# Designing a minibinder against Csm2

The target is Csm2 from Myroides, a type III-A CRISPR-associated protein, or possibly one domain of it. The site is a helical surface where hydrophobic and aromatic side chains lie among charged and polar ones.

Target sequence: MSENNSKKGSTYFNPFERDNNKIFNRDNNINTYQSFLLNDLEKVVETKLKNISKTQMRNVFDLIKNCDTVEQIKMTKPKLMYTAGRLTGTAKDYLLNLSKVVILVKDDKDLNYVQKYIETVLAYHKYYARN

Starting binder, 86 residues: SEKVRELKRLLEEFERMLENGASDSDLDRVFNEISQVLVQMPVSEHSDVIAEIVIFVRAFRRYARSGSERAREELRAILKPIIRKL

Predicted structure:
Amino acid sequence: MSENNSKKGSTYFNPFERDNNKIFNRDNNINTYQSFLLNDLEKVVETKLKNISKTQMRNVFDLIKNCDTVEQIKMTKPKLMYTAGRLTGTAKDYLLNLSKVVILVKDDKDLNYVQKYIETVLAYHKYYARN
Amino acid sequence: SEKVRELKRLLEEFERMLENGASDSDLDRVFNEISQVLVQMPVSEHSDVIAEIVIFVRAFRRYARSGSERAREELRAILKPIIRKL
């Protein structure tokens, strides 16, 4: 990821940058959420996430899936940041951005949405991952 | 489960419509119903079906982009195994 000077916006990959509300369906719009899950995420995985290994992606999925409470998923932030610190490129950026998403979970509905999100990413990743 | 059974029924309807030469707009309507069931189902049921639904969605997108008979045949060919697994 290239560093930009302070006068420019980010040019790096950020699947969450423009609308964290889509992950949580905060606009409560089924058509927009459907398009996000089924169209937008496939493109993100195909173009940006091939280099995250299947093992790394499974580990992230297991971490998020095993959360039963809002407090538990917020506590995944340090683990996601630690894992990201050992990566480079888009894999690192993805995990850092996911670490910002998990602390936005407010209730069980948000938790379910994030878990569906990561399951969908994992499902597409199986088709595009390089190993 | 209730949402998985609803998903299966809709996929069976989609298969019948495809076999009977339904219009693209009718197929789009049923695809949207399938997608809405997926969005509405609980996480535990989503986990059981998402791999199969991704296969279907990818095949439908290829058909929707091209409209070709080859893409239509590929879509038809993947439906029976998917329905059987659900």

The binder's helix 2 faces the target around I30, Q34 and L38, while helix 3 runs past E119, A123, Y127 and E42. All structures and changes in binding described here are predicted, not measured. Each step makes one swap in the parent sequence, the best binder so far, and is judged against it.

## Step 1: V57P

Binder V57, in helix 3, rests against target L38. What happens with proline there?

Prediction: Affinity is expected to fall sharply, and no reliable complex emerges. Proline lacks the backbone NH that a helix needs, so it probably distorts helix 3.

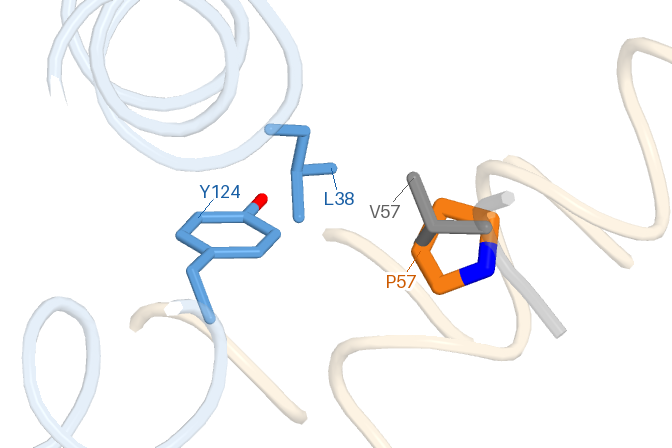
V57P near target L38 and Y124, with the old side chain gray, the new one orange and target residues blue. In every panel, a dashed line is a polar contact in that particular model; some don't hold up in repeat predictions, and the text doesn't count them.

## Step 2: S35G

Binder S35, in helix 2, lies against target Q34. What does removing its side chain do?

Prediction: Predicted affinity rises greatly, and S35G enters the parent sequence. Glycine only grazes target Q34 and L38, but binder F31 now meets target L38, and the backbone of binder Q36 hydrogen-bonds to Q34. Losing the side chain seems to let the helix settle closer.

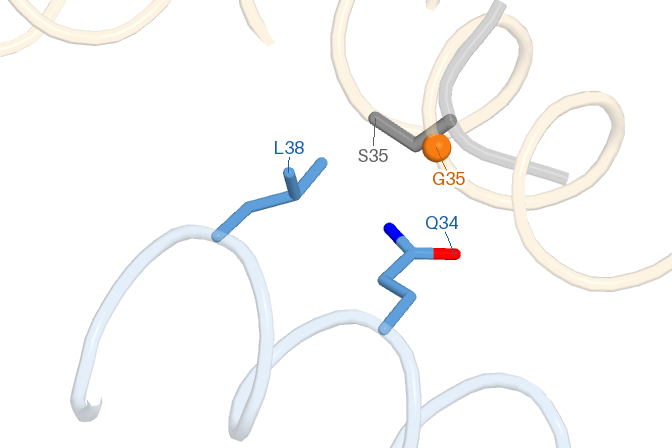
S35G beside target Q34 and L38.

## Step 3: V39Q

Binder V39, in helix 2, nestles among target I30, Y33 and Q34, and its backbone hydrogen-bonds to K116. How does glutamine compare?

Prediction: It ranks far lower, with no dependable binding pose. A long, polar side chain is probably a poor substitute for compact valine in this largely hydrophobic spot.

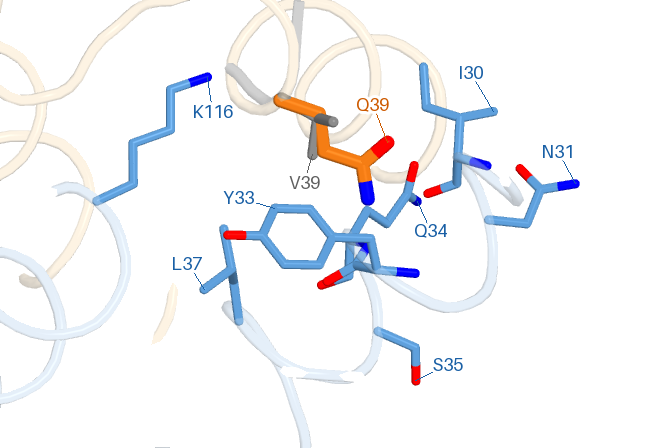
V39Q laid onto the parent's pose, with target residues including I30, Y33, Q34 and K116.

## Step 4: R58Y

Binder R58, in helix 3, forms a salt bridge with target E42 and lies along Y124 and Y127. What if it becomes tyrosine?

Prediction: The swap is predicted to be very damaging, leaving the binder's placement uncertain. Tyrosine can stack with aromatic neighbors but cannot replace the charge pairing with E42, which is the likely loss.

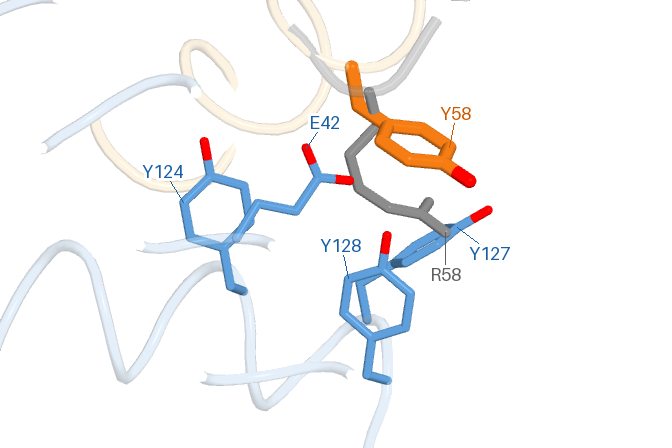
R58Y among target E42, Y124, Y127 and Y128.

## Step 5: G35L

Binder G35 makes only glancing contact with target Q34 and L38. What is the effect of leucine?

Prediction: The swap is expected to reduce affinity greatly, so glycine stays. Leucine does pack against both residues, but binder Q36 loses its hydrogen bonds to target N31 and Q34. As with serine, a side chain here seems to hold the helix away.

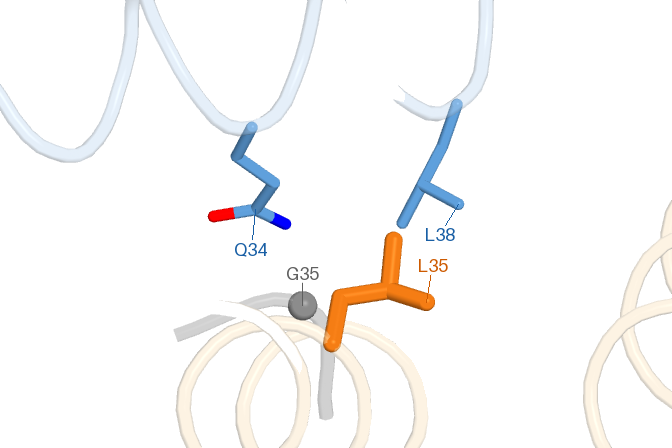
G35L next to target Q34 and L38.

## Step 6: H46L

Binder H46, in helix 3, sits against target K116 and E119 and hydrogen-bonds to the latter. How does leucine fare?

Prediction: Predicted affinity falls steeply, and the complex cannot be modelled with confidence. Leucine gives up the hydrogen bond and puts a greasy group between charged residues, and either could account for this.

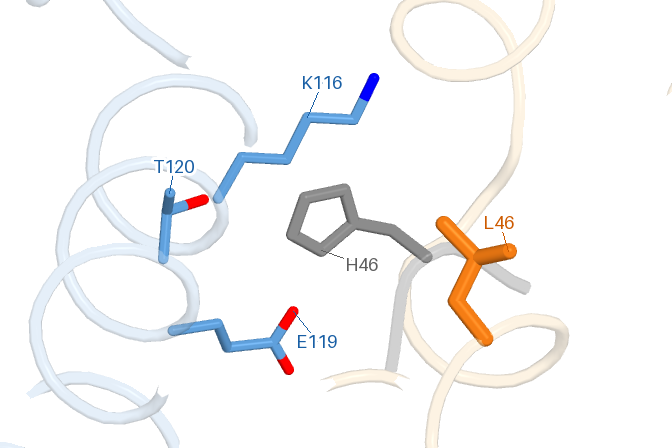
H46L laid onto the parent's pose, near target K116, E119 and T120.

## Step 7: V54L

Binder V54, in helix 3, fits against target A123, Y124 and Y127. What does a longer hydrophobic side chain do?

Prediction: In this parent it is predicted to be very harmful, and no clear pose is found. Leucine may disturb the fit, although the contacts do not reveal why so modest a change costs so much.

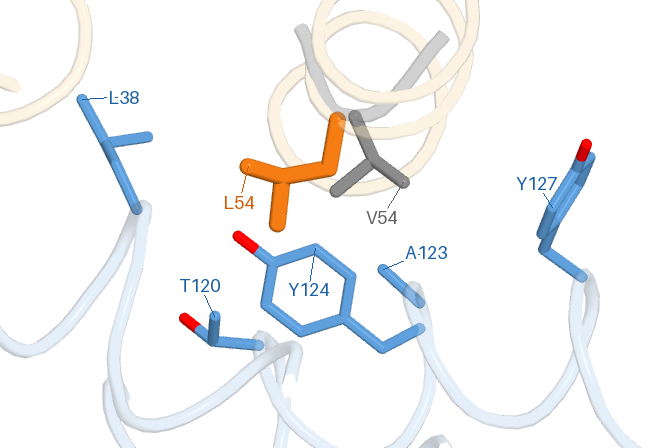
V54L with target L38, T120, A123, Y124 and Y127.

## Step 8: V57W

Binder V57 touches target L38. What follows if it grows to tryptophan?

Prediction: The variant ranks far lower and has no trustworthy docked position. The large ring probably crowds the interface. With the proline result, this suggests a need for a modest side chain in an intact helix.

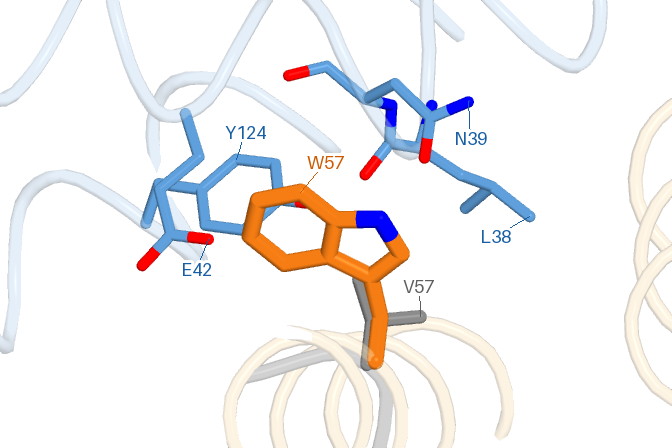
V57W laid onto the parent's pose, by target L38, N39, E42 and Y124.

## Step 9: S47P

Binder S47, in helix 3, hydrogen-bonds to target E119. How does proline change things?

Prediction: A large drop in affinity is expected, and the binding mode becomes uncertain. Proline has neither a hydroxyl nor a backbone NH to offer the glutamate, and it may also strain the helix.

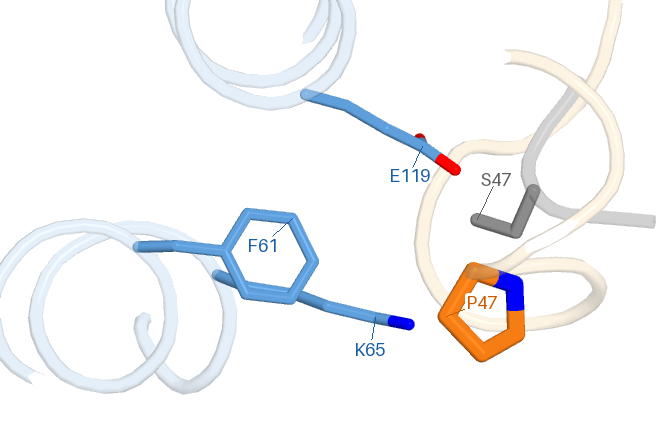
S47P near target F61, K65 and E119.

## Step 10: N32Q

Binder N32, in helix 2, hydrogen-bonds to target Q34 through both backbone and side chain. Does a longer amide make a difference?

Prediction: The swap is predicted to be harmless but no real gain, so N32 stays. Glutamine keeps a side-chain bond to Q34 without the backbone one, while binder R61 picks up a hydrogen bond to target N39. Either amide appears to serve.

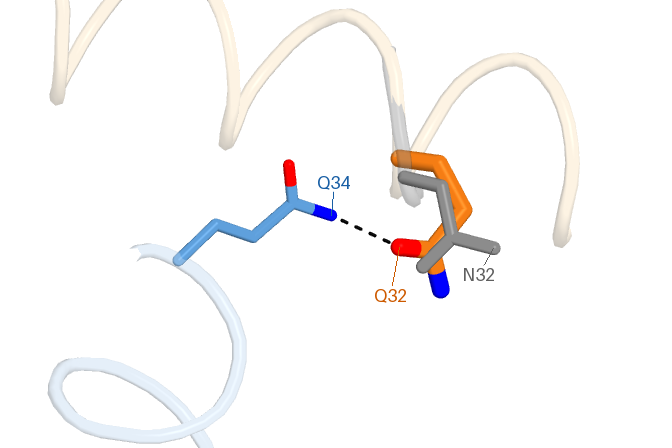
N32Q alongside target Q34.

## Step 11: I50T

Binder I50, in helix 3, presses on target T120. What about threonine in its place?

Prediction: Predicted affinity falls a long way, with no convincing complex. Threonine is branched like isoleucine but smaller and more polar, so it probably leaves the hydrophobic packing incomplete.

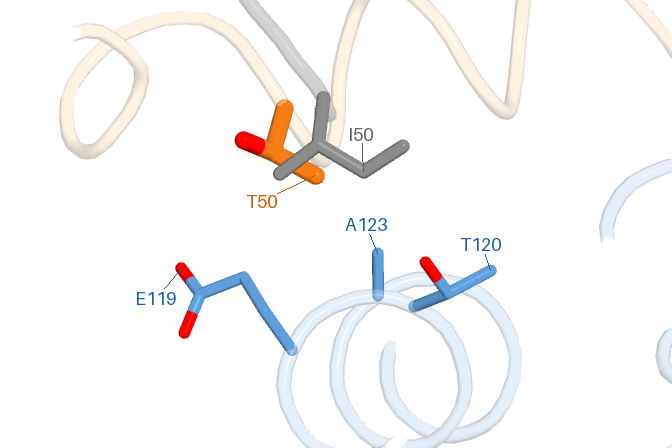
I50T with target E119, T120 and A123.

## Step 12: S47Y

Binder S47 donates a hydrogen bond to target E119. What happens when its hydroxyl is carried on a tyrosine ring?

Prediction: This is predicted to be highly damaging, and the binder finds no well-defined position. The ring likely takes up too much room and holds the hydroxyl too far out for E119.

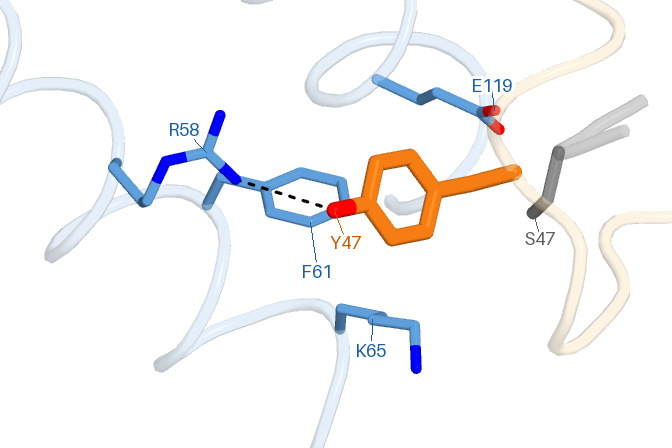
S47Y near target R58, F61, K65 and E119.

## Step 13: A51D

Binder A51, in helix 3, has no lasting contact with the target. What does a negative charge do here?

Prediction: The swap is expected to enhance affinity, and A51D joins S35G in the parent sequence. Aspartate forms a salt bridge with target K126, and binder R61 now rests against target N39. The likely benefit is a new charge pair that sacrifices no steady contact.

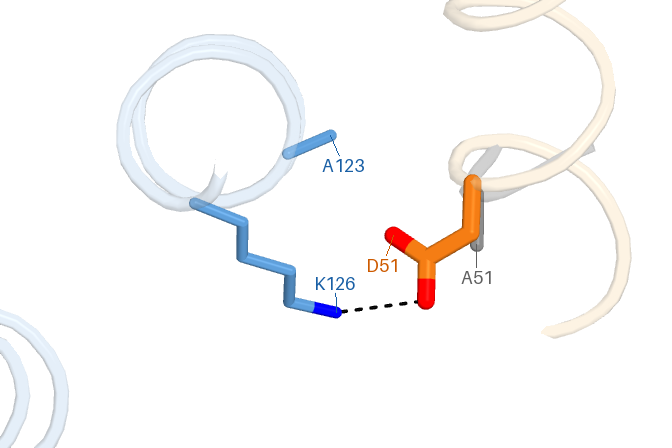
A51D beside target A123 and K126.

## Step 14: S47R

Binder S47 now hydrogen-bonds to both target K65 and E119. How does arginine compare?

Prediction: It ranks much lower and yields no reliable pose. Arginine could in principle pair with E119, but it is bulky and brings positive charge near K65. All three replacements point to a need for a small hydrogen-bonding residue.

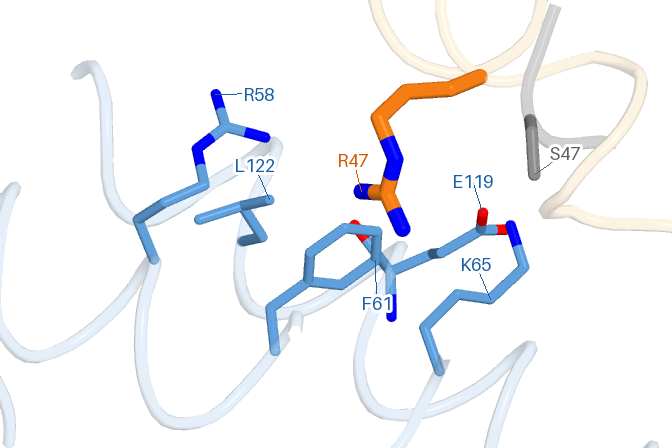
S47R laid onto the parent's pose, with target residues including R58, K65 and E119.

## Step 15: M41F

Binder M41, in the loop between helices 2 and 3, hydrogen-bonds to target K116 through its backbone. What is the effect of phenylalanine?

Prediction: The swap is predicted to be very harmful, leaving the complex poorly defined. Target contacts do not explain this, since the bond involves only the backbone. The rigid ring may upset the loop or the binder's own packing.

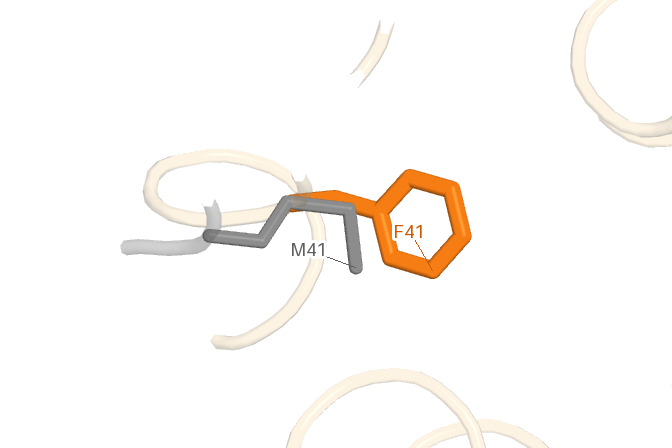
M41F laid onto the parent's pose, with no target residue near enough to draw.

## Step 16: V54L

Binder V54 still contacts target A123, Y124 and Y127. How does leucine fare in a parent that carries D51?

Prediction: This time it is predicted to be tolerated, with about the same rank, and valine is kept. Leucine touches A123 and Y124 but not Y127, and binder Q36 loses its packing against target I30. The D51 salt bridge may steady the helix enough to accept leucine, which would make step 7 a matter of context.

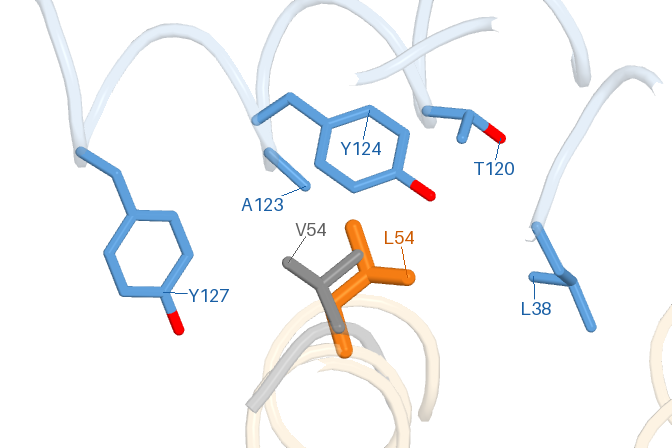
V54L in the D51 parent, with target L38, T120, A123, Y124 and Y127.

## Step 17: R61A

Binder R61, in helix 3, pairs with target E42, lies against N39 and hydrogen-bonds to the backbone of target L38 and N39. What if it is trimmed to alanine?

Prediction: Predicted affinity falls markedly. Alanine makes no steady contact, binder R58 stops packing against E42, and binder Q36 loses its backbone bond to target Q34. The arginine seems to anchor this end of the interface and support other contacts.

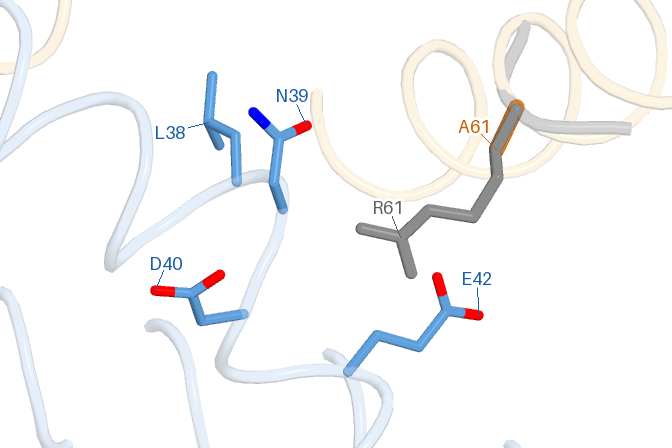
R61A near target L38, N39, D40 and E42.

## Step 18: Q36V

Binder Q36, in helix 2, touches target I30 and hydrogen-bonds to N31 and, through its backbone, to Q34. What does valine do here?

Prediction: The swap is predicted to be advantageous and is carried forward. Valine keeps the I30 contact, though the hydrogen bonds go and binder R61 no longer packs against target N39. A compact hydrophobic partner for I30 may be worth more than polar bonds that water can also supply.

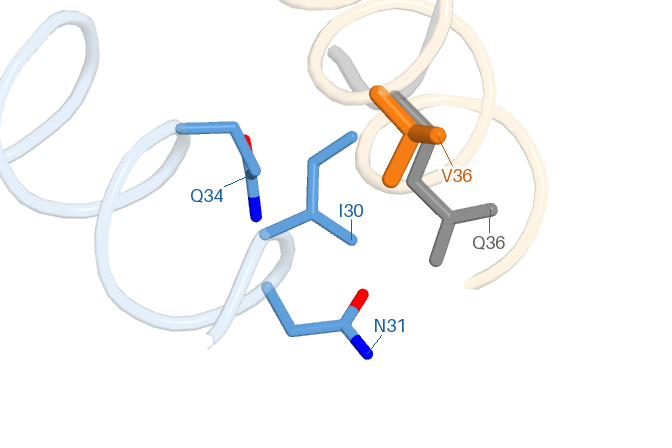
Q36V with target I30, N31 and Q34.

## The resulting design

The best design overall is S35G/Q36V/A51D. It ranks far higher than the start, and its interface is predicted with confidence.

Final sequence: SEKVRELKRLLEEFERMLENGASDSDLDRVFNEIGVVLVQMPVSEHSDVIDEIVIFVRAFRRYARSGSERAREELRAILKPIIRKL

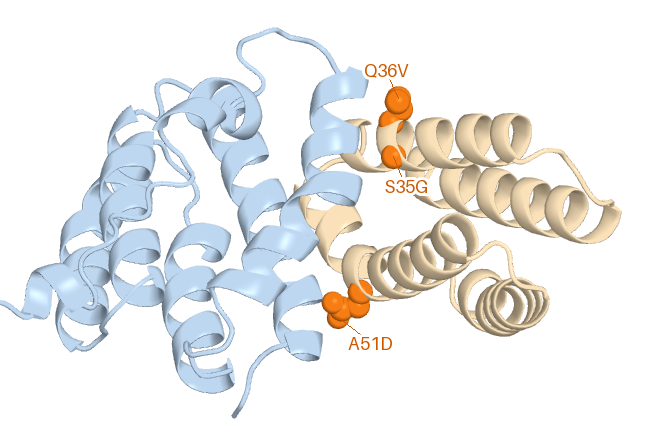
The whole final complex, with the target pale blue, the binder pale orange and side chains that differ from the start as orange spheres.

## What does this target want from a binder?

On binder helix 2, the predictions favor close, largely hydrophobic packing. Glycine at 35 appears to make room for F31 to join binder L38 against target L38, and valines at 36 and 39 cover target I30. Position 32 accepts either amide as a partner for target Q34. In the loop, whose backbone meets target K116, methionine at 41 is preferred to phenylalanine.

On helix 3, they favor moderately sized hydrophobic residues in the middle: I50 on target T120, V54 on target A123, Y124 and Y127, and V57 on target L38. Polar partners surround these, with H46 and a small S47 for target E119, aspartate at 51 for target K126, and arginines at 58 and 61 for target E42.

The predictions argue against proline at 47 or 57, bulk at 35, 47 or 57, polar replacements at 39 or 50, and giving up the histidine or either arginine. Leucine at 54 is at best neutral.